Substitutions at the interface of a nanobody against Bradyrhizobium glutamate 5-kinase

The target was glutamate 5-kinase from Bradyrhizobium, an enzyme that phosphorylates glutamate in the first step of proline synthesis. The chain used may be only one domain of it.

Target sequence: MLAEDLQGDIAELLDDPDYGRKVVLRREVPGTYDETTGATAPATQLSNTTRGLLLGYRDSLVDGTLIKRGDRKCILRVKGMTMSPQETDLLDVFDKTGKVITDTYTVVSFKTGELGGVPYLYTLQVRK

The site combined an acidic, partly helical stretch near the start of the chain (Leu6, Asp9, Ile10, Glu12, Leu13, Asp16, Asp18, Tyr19) with a greasier surface formed by Leu53, Leu55, Ile75, Tyr120 and Leu121. Tyr57, Arg58 and Asp59 lay at its edge.

The binder was a nanobody, numbered sequentially along the chain shown.

Starting binder sequence: QVQLVESGGGLVQPGGSLRLSCVASGFTPITLVANWFRQAPGKEREFVAGVIPVIDITYYADSVKGRFTVSRDDAKNTVYLQMNSLKPEDTGVYYCKRTFRGVRITLWGQGTQVTVSS

Co-folded model of the target and the binder:
């Protein structure tokens, strides 16, 4: 089974509105200092729109991880993403219409599922 | 043509256990996701538990965590819901919902009645 096949399975799942929600993963990228001018460029924003499934963590807390009340696990559609998640990334979660942000979370931690070094799954721990 | 049939419901005392089965028949592609829902009289259908086989994840509504377990037998094309420590609040018609790989056909079963009464 190739990583692309798993990416397709997860995309098929999360594209179903019964399971997935529109989400935007985003990161502020600090501007670069220019030694010639002595100035720092304005920050820019890196973002990917994708689909996510948010799940509760209660059973996972029994395993002794550092998970706070209200934390969510978010499974992301990897197909079509150009970002890999990082801690402190922001995750906007949209309503079913895809037009209104209902929640914005911070990424606390993440795991990457890979086959042959190719990602097919991101699992985020997210916190308000 | 694929059909889903739930079975295993019944009348049980509080604290009892039941095991529900959801069998898919006919030509069946690989299951992408399977969920259990339930509906009590006068209420909307609510999510109970589910599994995403490709990534081996099970997930549960808060009201059933620690008491219910989803499992599957792929050779029999069956998804199970093991319900332990049953409460009167678990009473309702339980439905299996499955989505199959590649065709993105989502199917519901006809439901099986679970009654938990003291």
């Amino acid at each position: 089974m190739l990583a692309e096949d798993l990416q397709g399975d997860i995309a098929e799942l999360l594209d179903d509105p019964d399971y997935g929600r529109k989400v935007v993963l985003r990161r502020e990228v600090p501007g670069t200092y220019d030694e010639t001018t002595g100035a720092t460029a304005p920050a820019t924003q890196l973002s990917n729109t994708t689909r996510g499934l948010l799940l509760g963590y209660r059973d996972s807390l029994v395993d002794g991880t550092l998970i706070k009340r209200g934390d969510r696990k978010c499974i992301l559609r990897v197909k079509g993403m150009t970002m890999s998640p990082q801690e402190t990334d922001l995750l906007d979660v949209f309503d079913k219409t895809g037009k209104v942000i209902t929640d914005t979370y911070t990424v606390v931690s993440f795991k990457t599922g890979e086959l042959g070094g190719v990602p097919y799954l991101y699992t985020l721990q997210v916190r308000k | 043509q694929v059909q889903l049939v739930e079975s295993g419901g019944g009348l049980v005392q509080p604290g009892g256990s039941l095991r529900l089965s959801c069998v898919a028949s006919g030509f069946t592609p690989i299951t992408l996701v399977a969920n259990w829902f339930r509906q009590a009289p006068g209420k909307e259908r609510e999510f109970v538990a589910g599994v995403i086989p490709v990534i081996d994840i099970t997930y549960y509504a808060d009201s059933v965590k620690g008491r219910f377990t989803v499992s599957r037998d792929d050779a029999k094309n069956t998804v199970y819901l093991q319900m332990n420590s049953l409460k009167p609040e678990d009473t309702g018609v339980y439905y299996c919902k499955r989505t199959f790989r590649g065709v993105r056909i989502t199917l519901w079963g006809q439901g099986t009645q679970v009654t938990v009464s003291s």

Structures and outcomes alike were computed, not measured: each effect on binding was judged from how a structure prediction model rated the interface. In the starting model, CDR1 placed Leu32 against target Asp9 and Glu12, and Asn35 against Tyr19. CDR2 covered the greasy surface, and CDR3 supplied Lys97 and Arg101, which formed salt bridges with Asp18 and Asp9. Each design below was compared with the reference, meaning the best design up to that point.

The first design carried Arg101Val in CDR3. Arg101 had formed a salt bridge with target Asp9. It seems that the Arg101Val variant would bind the target less strongly than the reference, which was kept. The variant's placement was too uncertain to read new contacts, but valine has no charge with which to answer Asp9, a likely reason for the loss.

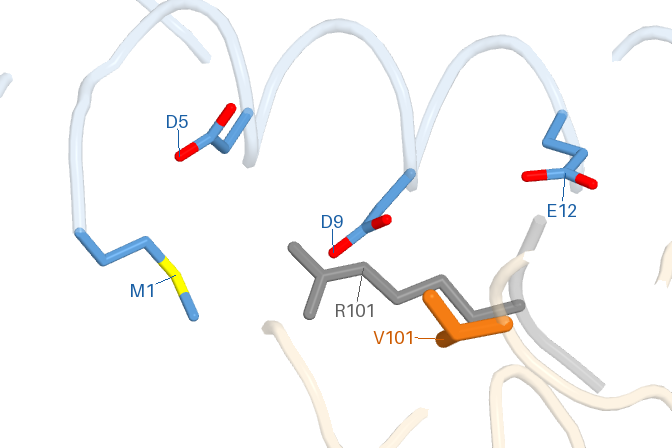
Arg101Val laid onto the earlier design's pose, with the old side chain in gray, the new one in orange and target residues Met1, Asp5, Asp9 and Glu12 in blue. Here and below, any dashes link polar atoms that lie close in one sampled model; only those that persist from model to model count as bonds in the text.

The next substitution, Gly102Glu, was one position along in CDR3, where the glycine backbone had hydrogen-bonded to target Glu12. Assessed with Gly102Glu, the binder was predicted to underperform the reference, which stayed unchanged. No reliable pose emerged. Glycine is uniquely flexible, and any side chain here may restrict the backbone that made this bond.

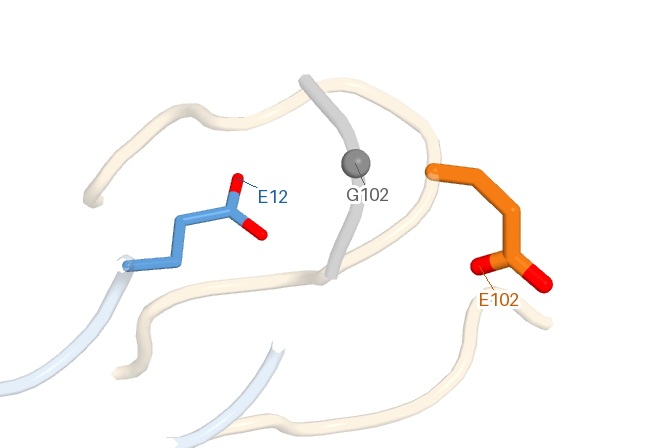
Gly102Glu laid onto the earlier design's pose, with target residue Glu12.

Arg101Asn returned to the arginine paired with target Asp9, this time offering a polar but neutral side chain. Due to Arg101Asn, the interaction was predicted to be undermined, and the reference was retained. The modelled contacts were again unclear. Asparagine can hydrogen-bond but carries no positive charge, which probably matters beside an aspartate.

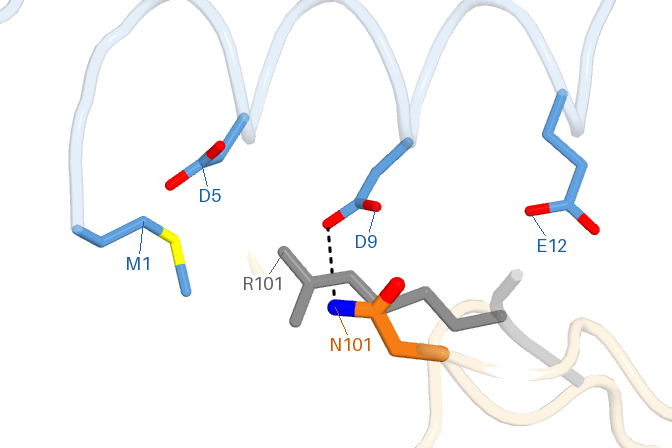
Arg101Asn near target residues Met1, Asp5, Asp9 and Glu12.

Ile55Asp + Gly102Thr changed two loops at once. Ile55, in CDR2, had packed against target Ile75 and Leu121, while Gly102 had made its backbone hydrogen bond to Glu12. As far as binding the target goes, the pair was predicted to be detrimental, and neither substitution was carried forward. The model gave no dependable contacts. A charged aspartate suits a greasy surface poorly, though the shares of the two changes could not be separated.

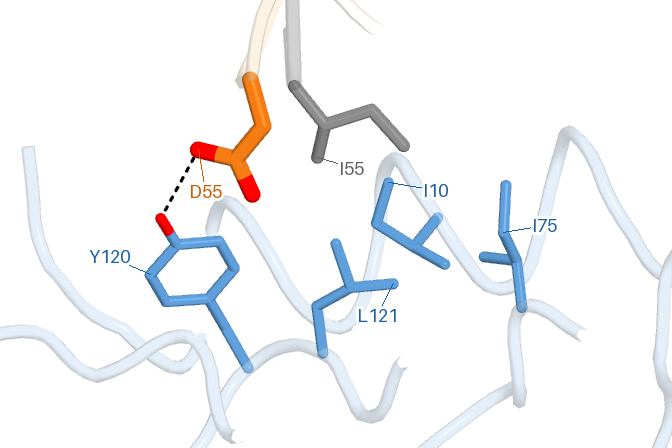
Ile55Asp near target residues Ile10, Ile75, Tyr120 and Leu121.

Asn35Tyr + Arg101Ser paired a CDR1 change with another at the Asp9 contact. Asn35 had both packed on and hydrogen-bonded to target Tyr19, and Arg101 had held its salt bridge. For the Asn35Tyr + Arg101Ser variant, the predicted affinity showed a loss, so the reference stood. Its pose was not trustworthy. Serine removed the charge facing Asp9, and the much larger tyrosine may also have crowded its surroundings; the two effects remained entangled.

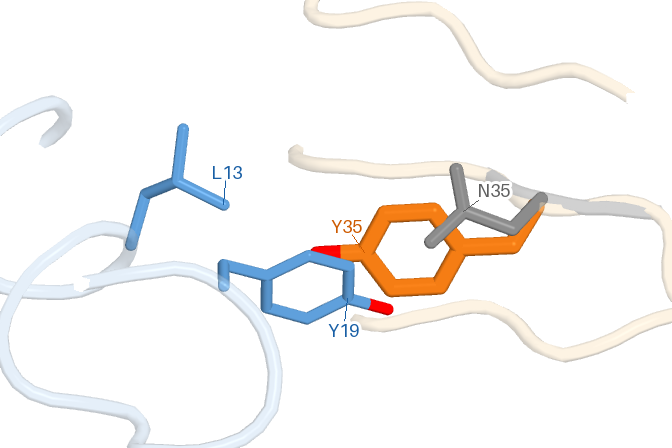
Asn35Tyr laid onto the earlier design's pose, with target residues Leu13 and Tyr19.

Tyr59Trp exchanged one aromatic residue for a larger one at the end of CDR2, where Tyr59 had packed on target Leu55. It seems that the Tyr59Trp variant would bind the target far more strongly than the reference, and it became the new reference. Trp59 reached both Leu53 and Leu55, although Ile57 lost its contact with Ile75. The broader aromatic surface probably covered the two leucines better.

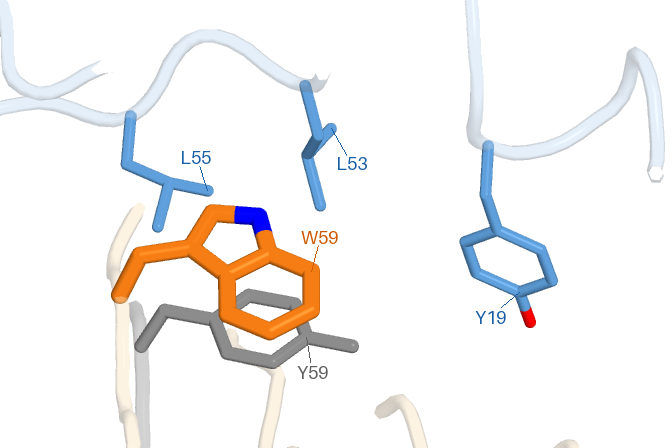
Tyr59Trp near target residues Tyr19, Leu53 and Leu55.

With Trp59 in place, Ile55Phe put an aromatic ring in the middle of CDR2. Ile55 now packed on target Leu121 alone. Assessed with Ile55Phe, the binder was predicted to fall far below the reference, which was kept. Phe55 packed on Ile10 and Tyr120 instead, and Ile57 regained Ile75. These contacts do not explain so large a drop; the ring may simply have been too bulky for the spot.

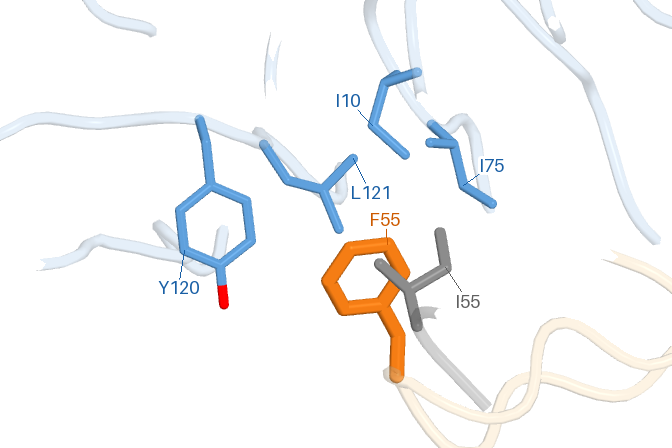
Ile55Phe near target residues Ile10, Ile75, Tyr120 and Leu121.

Arg101Lys + Val103Pro kept a positive charge opposite target Asp9 while altering the CDR3 backbone nearby. Arg101 had formed the salt bridge, and Val103 had only grazed Glu12. Due to the pair, the interaction was predicted to be undermined, and the reference did not change. Lys101 preserved the salt bridge and also packed on Asp9, while Pro103 made no lasting contact. The contacts therefore do not account for the loss; proline's rigidity is one possible cause.

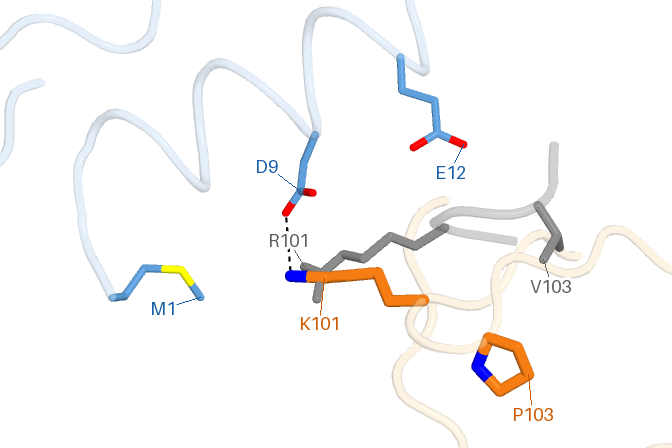
Arg101Lys + Val103Pro near target residues Met1, Asp9 and Glu12.

Leu32Tyr altered the CDR1 leucine that had packed on target Asp9 and Glu12. As far as binding the target goes, Leu32Tyr was predicted to be strongly detrimental, and leucine was retained. No firm placement was available for Tyr32. Tyrosine is larger and more polar than leucine, and may not have fitted the space that leucine filled.

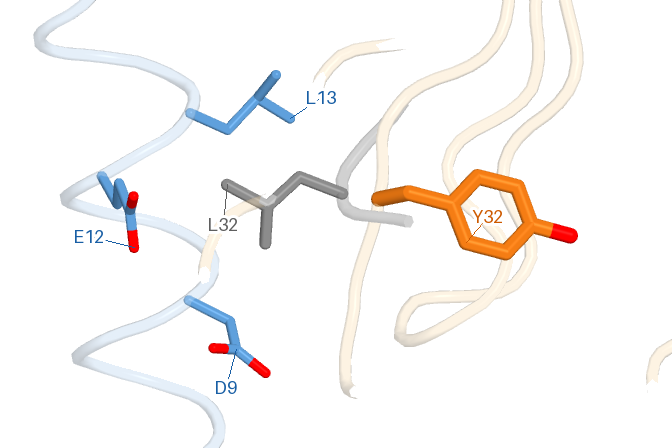
Leu32Tyr laid onto the earlier design's pose, with target residues Asp9, Glu12 and Leu13.

Val54Ile + Ile55Lys changed neighboring residues in CDR2. Val54 had made only light contact with target Leu6 and Asp9, and Ile55 had packed on Leu121. For this variant, the model predicted an affinity gain, and both substitutions were carried forward with Trp59. Ile54 packed on Leu6, Asp9, Ile10 and Tyr120, Lys55 kept Leu121, and Tyr60 gained Arg58. The extra greasy bulk of Ile54 offers a plausible reason, but the two changes were not tested apart.

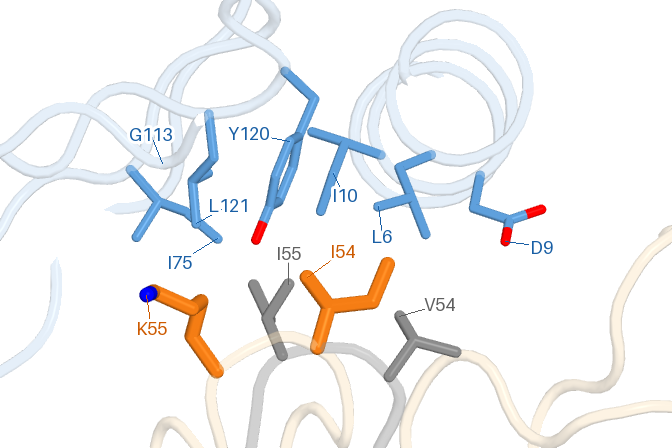
Val54Ile + Ile55Lys near target residues Leu6, Asp9, Ile10, Ile75, Gly113, Tyr120 and Leu121.

Leu32Ile + Gly102Ala made two small changes, at the leucine touching target Asp9 and Glu12 and at the glycine whose backbone bonded to Glu12. It seems that this variant would bind the target much less strongly than the reference, which was left as it was. Ile32 kept only Asp9, Ala102 lost its contact with Glu12, and Tyr60 and Lys65 lost theirs with Arg58 and Asp59. Weakened contact with Glu12 may have contributed, with the blame shared in unknown proportion.

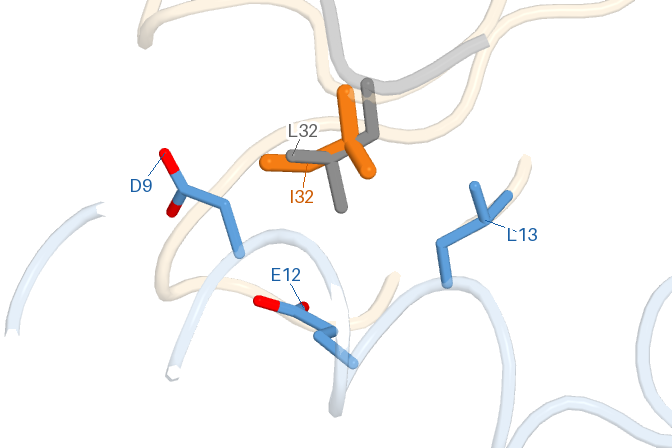
Leu32Ile near target residues Asp9, Glu12 and Leu13.

Leu32Trp + Arg101Ala enlarged the first of these CDR1 and CDR3 side chains and cut back the second. Leu32 had packed on target Asp9 and Glu12, and Arg101 had formed the salt bridge with Asp9. Assessed with both, the binder was predicted to underperform the reference by a wide margin, and neither was kept. The model could not place the new side chains with confidence. Alanine removed the charge opposite Asp9, while tryptophan may have been oversized.

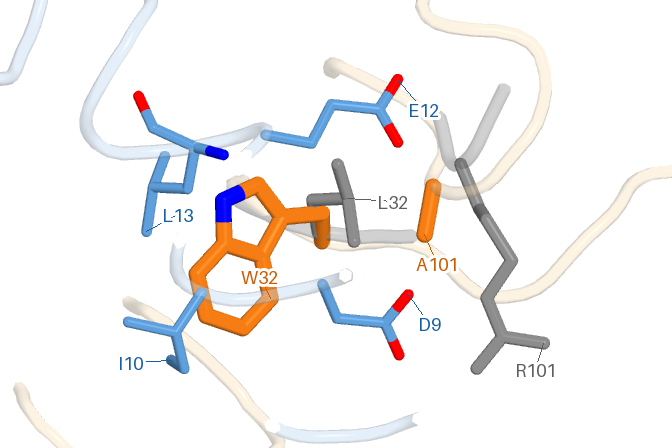
Leu32Trp + Arg101Ala laid onto the earlier design's pose, with target residues Asp9, Ile10, Glu12 and Leu13.

Leu32Gln + Lys55Gly replaced the greasy CDR1 contact with a polar one and stripped the side chain from position 55, where Lys55 had packed on target Leu121. Due to the pair, the interaction was predicted to be severely undermined, and the reference was kept. Gln32 hydrogen-bonded to the backbone of Asp9, Gly55 made only slight contact with Leu121, and Arg101 and Arg104 gained packing on Asp9 and Glu12. The new contacts evidently did not compensate, perhaps because greasy contact was lost.

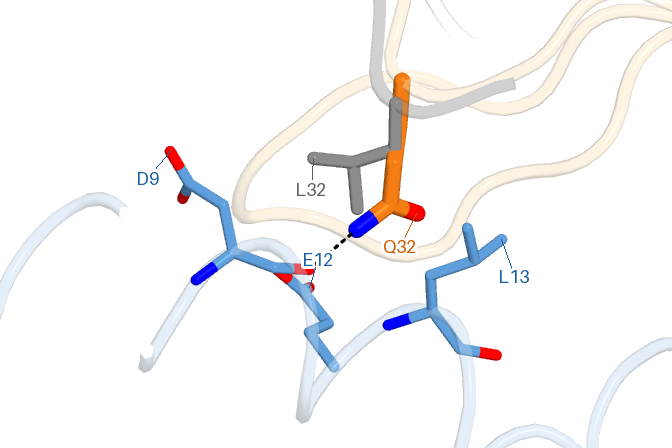
Leu32Gln near target residues Asp9, Glu12 and Leu13.

Ile54Val + Trp59Val trimmed two CDR2 side chains. Ile54 had packed on target Leu6, Asp9, Ile10 and Tyr120, and Trp59 on Leu53 and Leu55. As far as binding the target goes, the pair was predicted to be highly detrimental, so Ile54 and Trp59 remained. The resulting pose was unclear. Both changes removed greasy surface, and the second also removed an aromatic ring, which fits the loss without dividing it between them.

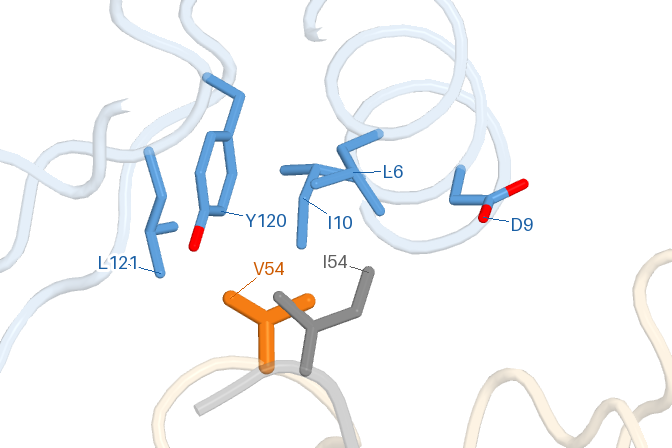
Ile54Val laid onto the earlier design's pose, with target residues Leu6, Asp9, Ile10, Tyr120 and Leu121.

Asn35Ser + Thr99Lys joined CDR1 to CDR3. Asn35 had packed on and hydrogen-bonded to target Tyr19, which Thr99 had only brushed. For this variant, the predicted affinity again showed a gain, and both substitutions entered the reference. Ser35 made no lasting contact, but Lys99 formed a salt bridge with Asp16 and packed on Glu12, Leu13, Asp16 and Tyr19. The added positive charge suits this acidic area and probably helped, though Ser35 was not tested alone.

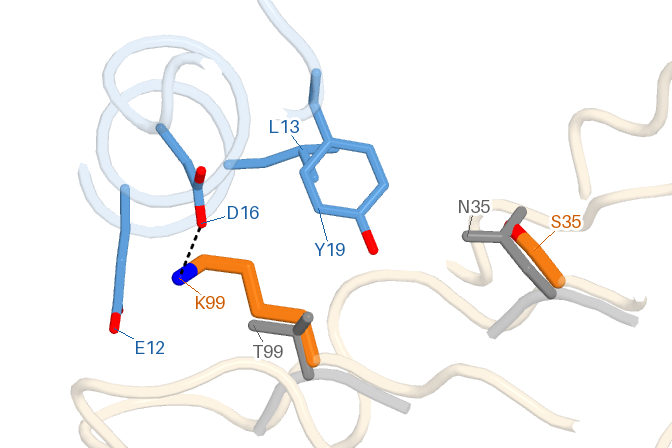
Asn35Ser + Thr99Lys near target residues Glu12, Leu13, Asp16 and Tyr19.

Lys55Ile + Asp56Gly restored isoleucine at position 55, where lysine had packed on target Leu121, and removed the side chain of Asp56, which had no lasting contact. It seems that this variant would bind the target about as strongly as the reference, which was kept. Ile55 still packed on Leu121, while Ile54 lost Ile10 and Tyr120. Leu121 can probably accept either the greasy part of lysine or isoleucine.

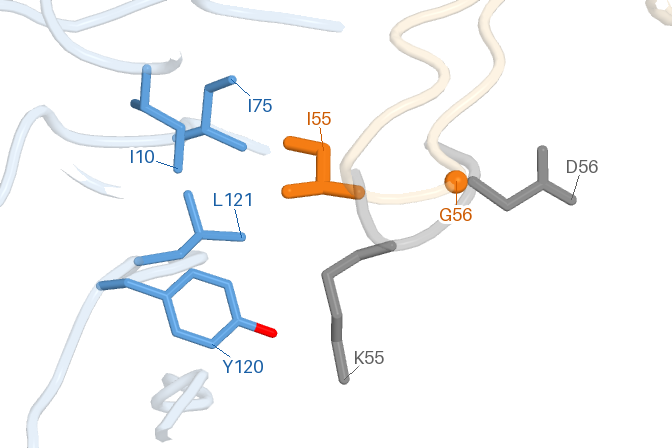
Lys55Ile + Asp56Gly near target residues Ile10, Ile75, Tyr120 and Leu121.

Lys97Arg + Arg101Asn changed two basic CDR3 residues, which had formed salt bridges with target Asp18 and Asp9 respectively. Assessed with both, the binder was predicted to perform far worse than the reference, which stood. Arg97 bridged Asp16 and Asp18 and packed on Tyr19, while Asn101 hydrogen-bonded to Asp9 and packed on Met1. The whole pose shifted, however, and Leu32, Ile54 and Tyr60 each lost a contact. Loss of the charge at position 101 may have contributed, but the pair does not isolate it.

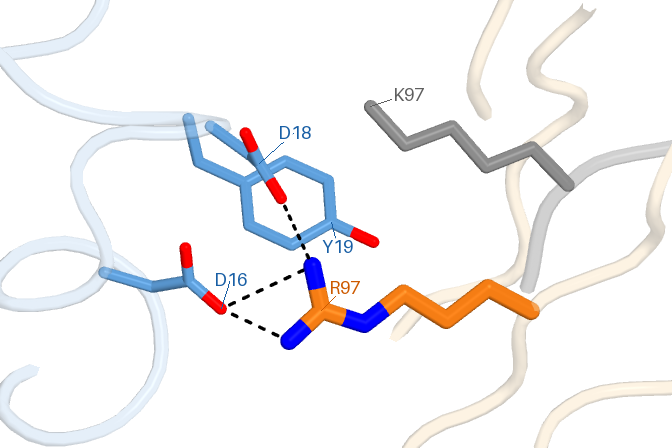
Lys97Arg near target residues Asp16, Asp18 and Tyr19.

The best design overall was therefore the one carrying Asn35Ser + Val54Ile + Ile55Lys + Tyr59Trp + Thr99Lys. It was predicted to bind far more strongly than the starting nanobody, with a confidently modelled interface.

Final binder sequence: QVQLVESGGGLVQPGGSLRLSCVASGFTPITLVASWFRQAPGKEREFVAGVIPIKDITWYADSVKGRFTVSRDDAKNTVYLQMNSLKPEDTGVYYCKRKFRGVRITLWGQGTQVTVSS

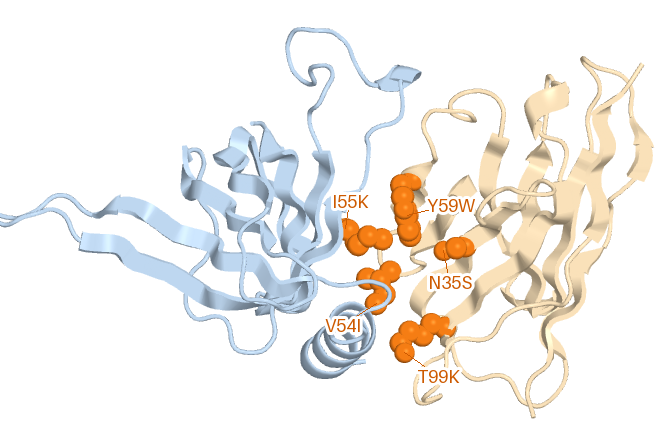
The whole final complex, with the target in pale blue, the binder in pale orange and the side chains that differ from the start as orange spheres.

Taken together, the predictions favor a binder that sets positive charge against the target's acidic stretch and greasy or aromatic side chains against its leucines, isoleucines and Tyr120. In CDR3, arginine was favored at position 101, facing Asp9: every replacement lost ground, although the lysine version also carried a proline. Lysine at 97 paired with Asp18, and lysine at 99 with Asp16, the latter arriving in a pair that improved the prediction. Glycine was favored at 102, where glutamate alone was worse and threonine and alanine appeared only in losing pairs.

In CDR1, leucine at 32 was favored against Asp9 and Glu12. Tyrosine alone was much worse, as were pairs containing isoleucine, tryptophan or glutamine. Serine at 35 was tolerated alongside Lys99. In CDR2, tryptophan at 59 had the clearest support, having been tested alone against Leu55. Isoleucine at 54 was favored against Leu6, Ile10 and Tyr120, with less certainty because it was always changed with a partner. Position 55 accepted lysine or isoleucine against Leu121, but phenylalanine fared much worse there, and aspartate and glycine appeared only in losing pairs. The predictions thus advise against removing the charge at 101, adding a side chain at 102, replacing Leu32, or trimming the greasy CDR2 surface.